Mutations in a minibinder against a Streptomycetaceae AAA family ATPase

The surface that the binder covers on this target, an AAA family ATPase from Streptomycetaceae, is largely helical, with nonpolar side chains set among acidic and basic ones. All structures and binding outcomes described here are computed, not measured.

Target sequence: MTSLTLPAGALCVLIGPPGSGKSTFARKHFKPTEVVSSDFCRALVADDENDQSATGDAFDLLHSITDKRLKRGRLTIIDATNLRAPDRAWLLDRARHRQRPPVAVLFDVPLTTVQAQNAGRDRVVPDHVVRKFHSLLPTVDQLHDEGWPTVHLASALTGPTR

Starting binder, 76 residues: MDPIERRLLREFRRLFAIARRYRGGYAPDSPDALYDNPELLKTPSFRIYRIAYRLAELVWKPARAYRRARRAAAAR

Backbone model:
């Protein structure tokens, strides 16, 4: 069993496809006020966390809350897919600008797991879209190359390994 | 901060800010939200968003590589 210990005031970025367990992990380990969720931001701006027409406004809100929390030195957990390098780059730049420790938690789930999740969704997307989500998962080495000094694999944090 | 790295990061921030301005309500938090609404691809605002976002990515790669090389040199 490996416990996650975060530095004070850290920016902790969760990385993984939809349904990879990010929101469950965030809810289990952190206070609701510490978690900035793209789904929740979408719900705040549009009354529907699935309303994709609100995604731009949701991310503007997410970025604003994040920067304000980092300015104040508050532990901040980013609950979004974070599968796109420029979005991770923005978050890392914000942590550096605010002099807060950045931490990445990678939800490296097997493709078969993501495919099974898709089959059980209210909105089933084509398999090539599911494969695209999964193909965007960065490796630990890629995250270190981007400048993340600390990278955790979520699978190593959740197993009974004592 | 090295002057070259500082300039590259400034350009990244400018391009990312342009992308945010033109993102509109349909900018995805995942790579596949565009699949759900292909009419987004037709709007001029979303085309500007995609161009700016792609340019920000292209600037980010050299900035990252330059920073990594400088850190490796300092560690030696």
């Amino acid at each position: 069993m490996t416990s996650l210990t975060l530095p004070a005031g850290a920016l902790c970025v969760l990385i993984g496809p939809p349904g990879s367990g990010k929101s469950t992990f965030a809810r289990k380990h952190f206070k609701p006020t510490e978690v900035v969720s793209s789904d929740f931001c979408r719900a705040l701006v549009a009354d529907d966390e699935n309303d994709q027409s609100a995604t731009g406004d949701a991310f503007d809100l997410l970025h604003s809350i994040t920067d304000k929390r980092l300015k104040r030195g508050r532990l901040t957990i980013i609950d979004a897919t974070n599968l796109r390098a420029p979005d991770r780059a923005w978050l890392l730049d914000r942590a550096r600008h605010r002099q807060r420790p950045p931490v990445a938690v990678l939800f490296d789930v097997p493709l078969t797991t993501v495919q099974a999740q898709n089959a059980g969704r209210d909105r089933v997307v084509p398999d090539h879209v599911v494969r695209k989500f999964h193909s965007l998962l960065p490796t630990v080495d890629q995250l270190h190359d981007e400048g993340w000094p600390t990278v955790h694999l979520a699978s190593a944090l959740t197993g009974p390994t004592r | 901060m090295d002057p070259i790295e500082r300039r590259l990061l400034r350009e990244f921030r400018r391009l990312f800010a342009i992308a945010r301005r033109y993102r509109g309500g349909y900018a995805p938090d995942s790579p596949d939200a565009l699949y759900d609404n292909p009419e987004l691809l037709k709007t001029p605002s979303f085309r500007i968003y995609r161009i700016a976002y792609r340019l920000a990515e292209l600037v980010w790669k050299p900035a990252r590589a330059y920073r990594r090389a400088r850190r490796a040199a300092a560690a030696r």

At the start, binder helices 1 and 3 meet around target Pro86, Ala89 and Trp90, while a long binder loop reaches toward target Arg42 and the stretch from Arg123 to Phe133. Each variant is made from the working design, meaning the best design so far, and is compared with it.

The first variant combines p.Asp29Ser and p.Tyr53Glu. All told, it is predicted to bind the target more weakly. Binder Asp29, in the loop, forms a salt bridge with target Arg42, which neutral serine cannot do. Binder Tyr53, in helix 3, lies against target Arg84, Pro86 and Asp87 and hydrogen-bonds to Asp87. The variant cannot be placed reliably on the target, and either mutation could be responsible.

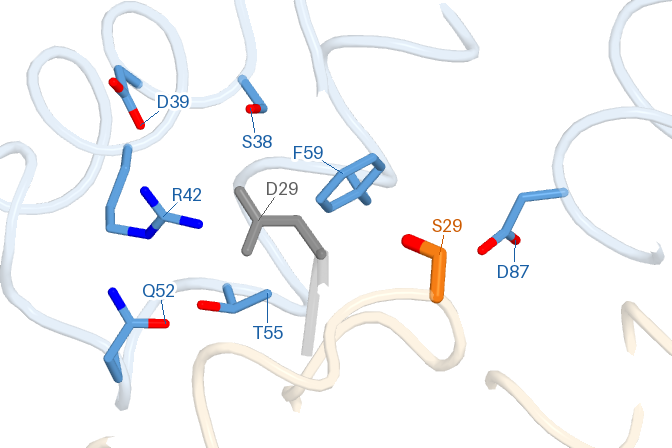
Binder p.Asp29Ser, overlaid on the earlier pose near target Arg42, Gln52 and Thr55, with the old side chain gray, the new one orange and target residues blue. Dashes in these pictures mark polar contacts in a single prediction; the text follows the consensus of the predictions, so the two can differ.

With p.Arg23Tyr and p.Arg67Lys in place, the binder is expected to bind the target worse. Binder Arg23, in the loop, touches target Gly56 and pairs with Asp60, and tyrosine gives up that charge. Binder Arg67, in helix 3, rests against the like-charged target Arg96, and lysine would keep the charge there. No dependable pose emerges, and the two effects cannot be separated.

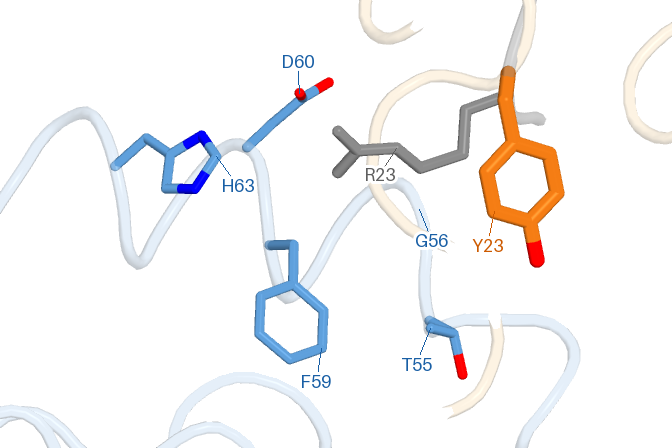
Binder p.Arg23Tyr with target Thr55, Gly56, Phe59, Asp60 and His63.

By the model's reckoning, the p.Arg13Val variant is a weaker binder than the working design. Binder Arg13, in helix 1, makes a salt bridge with target Asp93 while sitting close to the positive Arg94. Short, uncharged valine can offer neither the attraction nor the repulsion, and the pose becomes uncertain. The salt bridge seems to be worth more than the neighboring charge costs.

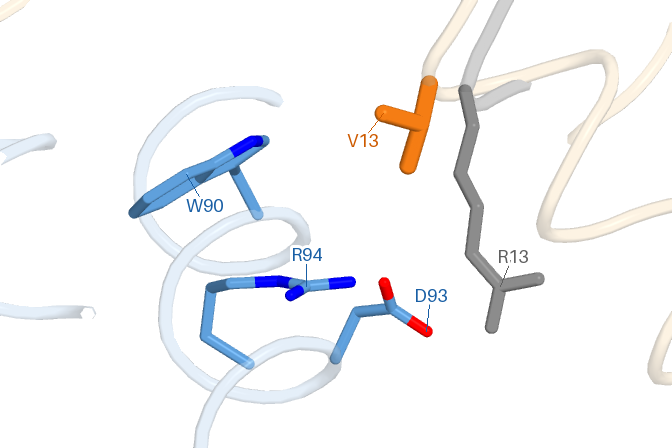
Binder p.Arg13Val, overlaid on the earlier pose beside target Trp90, Asp93 and Arg94.

Against the target, the p.Trp60Asp form is predicted to perform worse than the working design. Binder Trp60, in helix 3, covers target Ala89, whereas the variant has no well-defined placement. Aspartate probably suits this spot poorly because it puts a small, water-seeking charge where a broad ring shielded a methyl group.

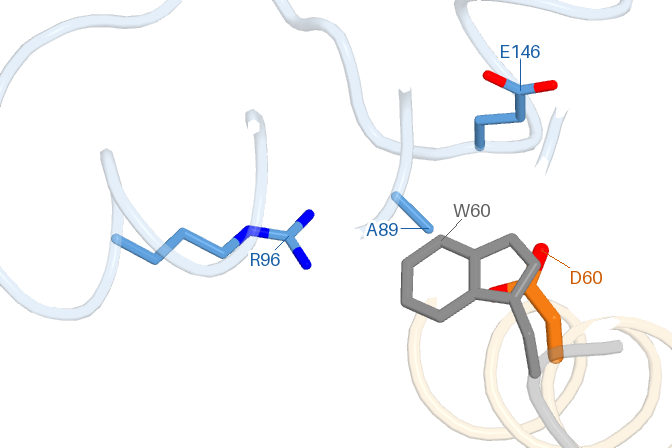
Binder p.Trp60Asp, overlaid on the earlier pose near target Ala89, Arg96 and Glu146.

With p.Arg23Tyr and p.Asp32Tyr together, the modelled hold on the target loosens. Binder Arg23 again gives up its charge opposite target Asp60, while binder Asp32, a loop residue touching target Val129 and Lys132, becomes bulky and neutral. The pose is unresolved. Both variants carrying Tyr23 lose ground, but each has a second mutation, so the blame remains open.

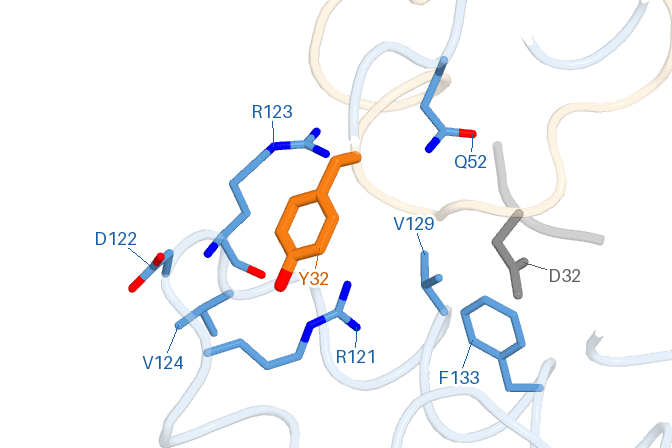
Binder p.Asp32Tyr, overlaid on the earlier pose near target Arg123, Val129 and Phe133.

Introduced into the working design, p.Phe16Arg produces a predicted loss in binding. Binder Phe16, in helix 1, nestles against target His63, Pro86 and Trp90, and with arginine there the complex cannot be modelled with confidence. This cluster of rings likely prefers an aromatic partner to a flexible, charged one.

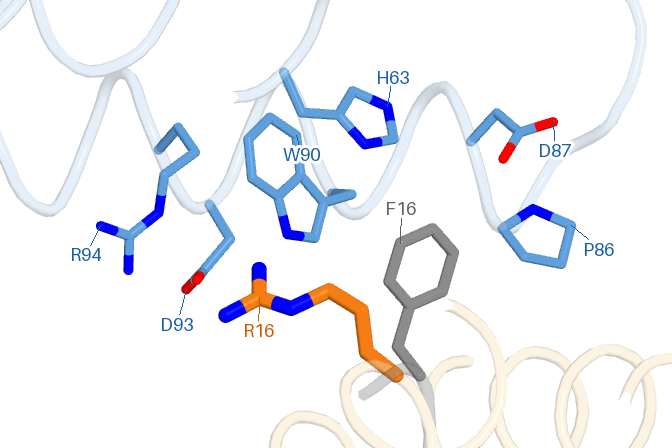
Binder p.Phe16Arg, overlaid on the earlier pose among target His63, Pro86, Asp87 and Trp90.

The next variant carries p.Tyr53Glu alone. All told, its computed binding is weaker, and it has no trustworthy pose. Glutamate might in principle pair with target Arg84, but it removes the ring that lies on Pro86 and replaces a hydrogen-bond donor to Asp87 with a like charge. This mutation is enough to do harm without p.Asp29Ser, whose own effect stays unknown.

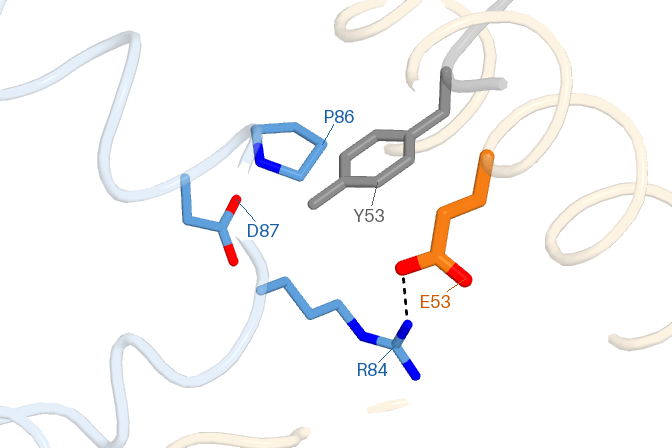
Binder p.Tyr53Glu with target Arg84, Pro86 and Asp87.

With p.Phe12Tyr in place, the binder is expected to bind the target worse. Binder Phe12, in helix 1, sits against target Pro86, Ala89 and Trp90. Tyrosine adds only a hydroxyl, yet the placement becomes unreliable. The hydroxyl may lack room, or a polar partner, in this nonpolar patch.

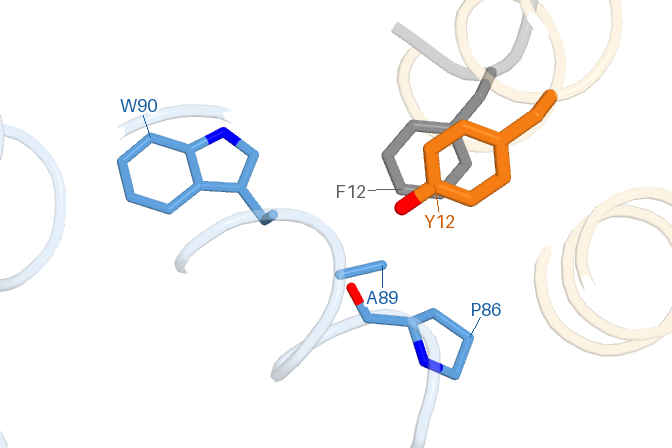
Binder p.Phe12Tyr with target Pro86, Ala89 and Trp90.

By the model's reckoning, the p.Phe12Met variant is a weaker binder than the working design. Methionine keeps the position nonpolar but trades a flat, rigid ring for a flexible chain. No settled pose is found, which suggests that target Pro86, Ala89 and Trp90 ask for more than hydrophobicity.

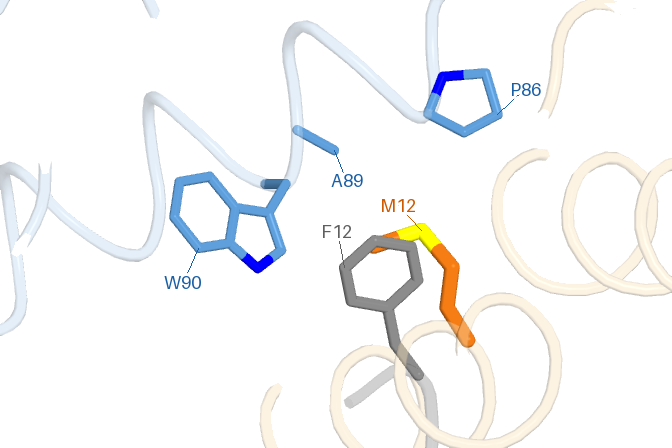
Binder p.Phe12Met with target Pro86, Ala89 and Trp90.

Against the target, the p.Phe12Leu form is predicted to perform worse than the working design. Leucine is nonpolar and comfortable in a helix, but it is smaller and branched, and the pose is again uncertain. Taken with tyrosine and methionine, this points to a patch around target Trp90 that favors the particular size and shape of phenylalanine.

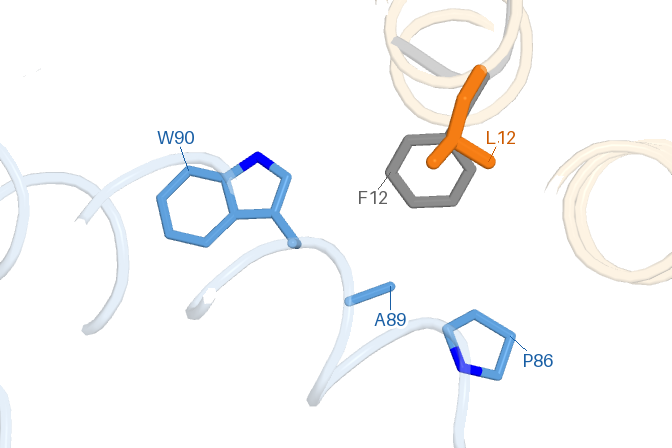
Binder p.Phe12Leu, overlaid on the earlier pose beside target Pro86, Ala89 and Trp90.

With p.Phe16Tyr, the modelled hold on the target tightens. Binder Tyr16 keeps the old ring's contacts with target His63, Pro86 and Trp90 and adds a hydrogen bond to Asp87. Unlike arginine, it preserves the aromatic fit, and its hydroxyl finds an acceptor, which probably explains the gain. The same substitution thus fares differently at binder positions 12 and 16, one helical turn apart. This variant becomes the working design.

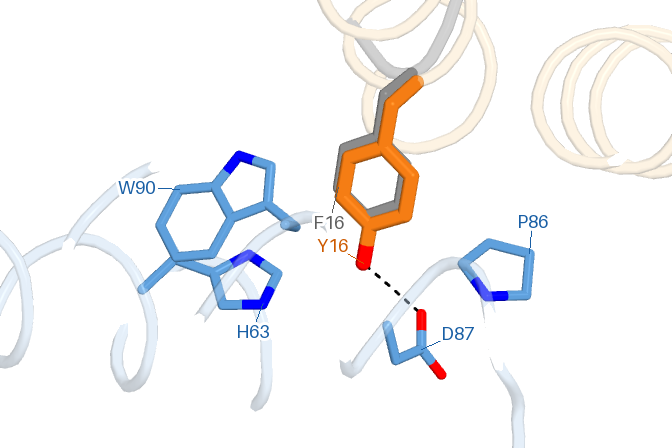
Binder p.Phe16Tyr with target His63, Pro86, Asp87 and Trp90.

Introduced together into the working design, p.Glu57Trp and p.Arg64His produce a large predicted gain in binding. Both lie in binder helix 3. Glu57 touches only target Pro86, whereas Trp57 spreads over Ala85, Pro86, Ala89 and Glu146. Arg64 rests against target Asp145 and Glu146, whereas His64 hydrogen-bonds to the backbone of Asp145 and Gly147 and touches Glu146 and Gly147.

Elsewhere, binder Arg20 settles against target Asp60, binder Trp60 reaches Asp93 and binder Asp32 pairs with Arg123, while binder Arg68 loses a contact with Asp145. Wider nonpolar coverage and the backbone hydrogen bonds could both contribute, and neither mutation can be credited alone. Both are carried forward.

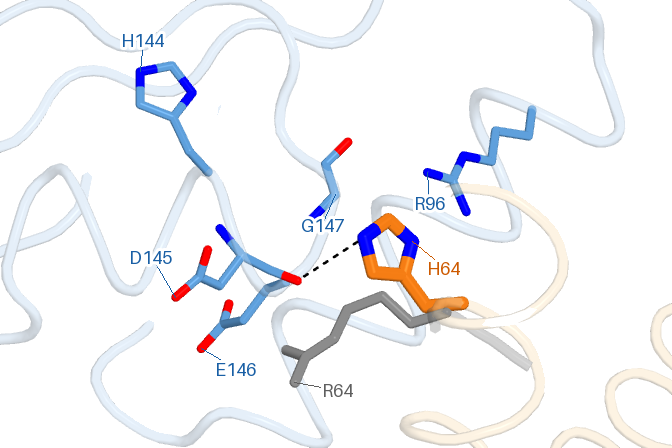
Binder p.Arg64His, with the old binder overlaid on the new pose, near target Asp145, Glu146 and Gly147.

All told, the p.Arg67Met variant is predicted to bind the target more weakly. Binder Met67 still touches target Arg96 and removes the like-charge pairing. Binder Arg13 gains contact with target Asp93, and binder Pro31 loses contact with Leu136. These changes do not clearly explain the result, but they show that removing an apparent repulsion need not help. Arg67 stays.

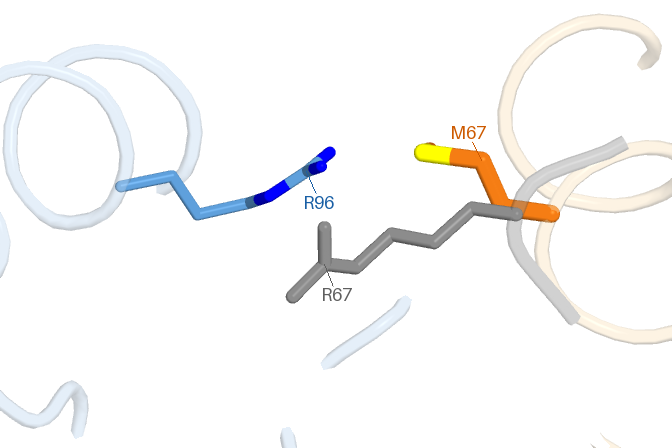
Binder p.Arg67Met with target Arg96.

With p.Leu34His in place, the binder is expected to bind the target better. Neither leucine nor histidine at this loop position makes a lasting contact with the target, but the pose shifts. Binder Arg13 now touches target Trp90, binder Tyr16 lies closer against Asp87, and binder Arg20 meets Phe59. Binder Arg23 loses its salt bridge with target Asp60, and binder Gly25 its backbone hydrogen bonds with Thr55 and Gly56. The benefit is presumably indirect, perhaps through the shape of the loop, and the contacts do not establish its cause. His34 joins the working design.

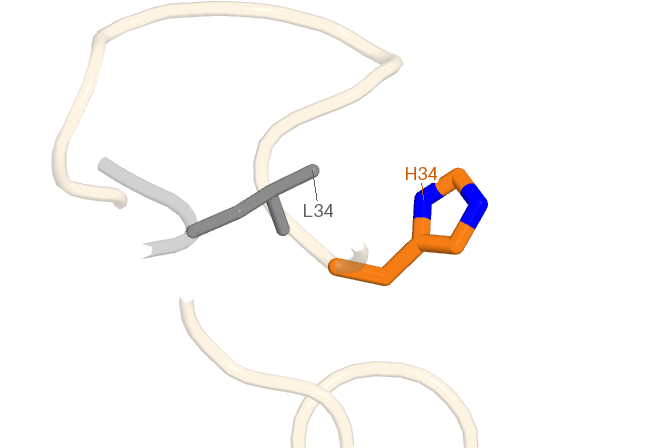
Binder p.Leu34His, with the old binder overlaid on the new pose and no target residue near enough to be drawn.

By the model's reckoning, the p.Arg23Gly variant is a weaker binder than the working design. By now binder Arg23 lies along target Thr55 and Phe59, makes a backbone hydrogen bond with Gly56 and pairs with Asp87. Gly23 keeps no persistent contact, and the pose moves. Binder Arg20 gains contact with target His63 at the expense of Asp60, and binder Tyr35 meets Pro126, while binder Arg13 slips off Trp90 and binder Tyr16 off Pro86. The arginine appears to anchor the loop and help seat helix 1.

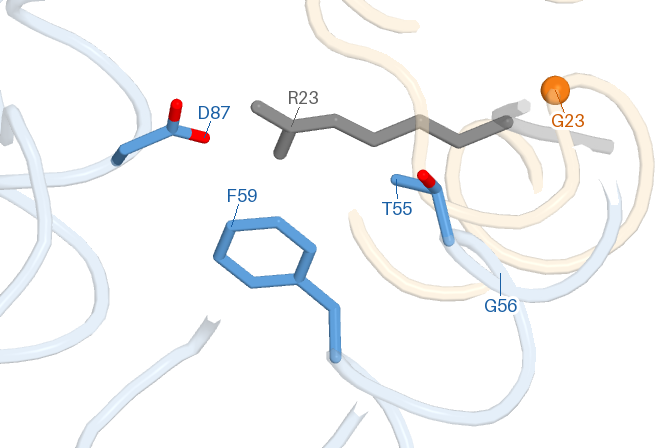
Binder p.Arg23Gly with target Thr55, Gly56, Phe59 and Asp87.

Against the target, the form with p.Leu9Lys and p.Arg13Lys is predicted to perform far worse than the working design, and it has no reliable pose. Binder Leu9, in helix 1, only grazes target Asp93, while binder Arg13 pairs with Asp93 and lies against Trp90. Lys13 keeps the charge but lacks the flat guanidinium group, and Lys9 adds a positive charge near a target helix bearing Arg94 and Arg96. Either could account for the loss.

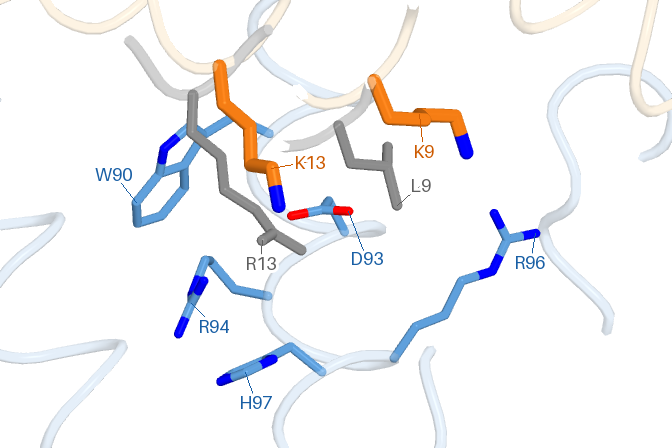
Binder p.Leu9Lys and p.Arg13Lys with target Trp90, Asp93, Arg94, Arg96 and His97.

With p.Phe12His and p.Arg23Phe, the modelled hold on the target loosens greatly. Histidine brings a smaller, polar ring to the position facing target Ala89 and Trp90, and phenylalanine cannot replace the salt bridge from binder Arg23 to target Asp87. The binder's placement is unresolved. Both positions have proved sensitive to single mutations, so the loss cannot be assigned to one.

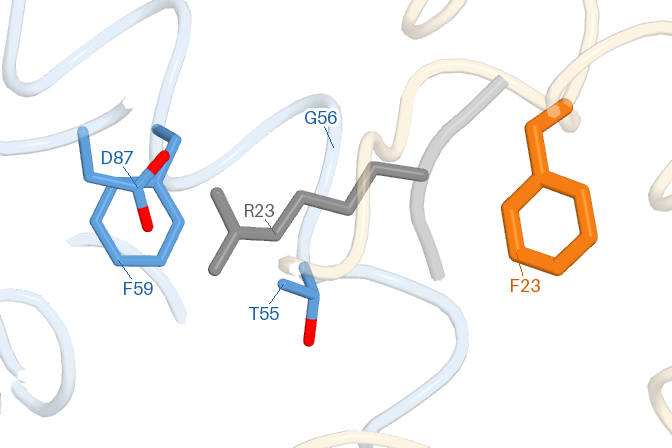
Binder p.Arg23Phe, overlaid on the earlier pose near target Thr55, Gly56, Phe59 and Asp87.

The best design overall carries p.Phe16Tyr, p.Leu34His, p.Glu57Trp and p.Arg64His. It is predicted to bind far better than the starting design, and its interface is modelled with confidence.

Final binder: MDPIERRLLREFRRLYAIARRYRGGYAPDSPDAHYDNPELLKTPSFRIYRIAYRLAWLVWKPAHAYRRARRAAAAR

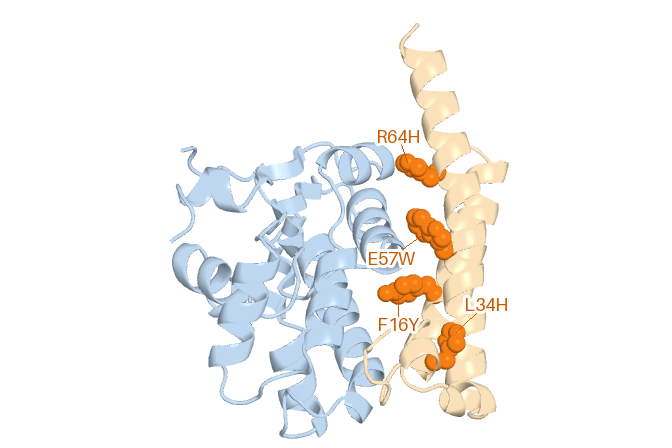
The whole final complex, with the target pale blue, the binder pale orange and the side chains that differ from the start as orange spheres.

The predictions favor aromatic side chains around target Ala85, Pro86, Ala89 and Trp90. On the binder, that means phenylalanine at position 12, tryptophan at 60, and tyrosines at 16 and 53, whose hydroxyls both bond to target Asp87. Tryptophan at 57 and histidine at 64 are favored as a pair, the first covering target Ala85 and Pro86 and the second bonding to the backbone at Asp145 and Glu146.

Around this core, the predictions favor binder arginines facing target aspartates: Arg13 with Asp93, Arg23 with Asp87 and, though it is never mutated here, Arg20 with Asp60. They also prefer arginine to methionine at binder position 67, despite target Arg96, and histidine to leucine at loop position 34, away from direct contact. They disfavor replacing the core rings with charged residues, swapping binder Phe12 even for similar side chains, and cutting back the arginines at 13 and 23.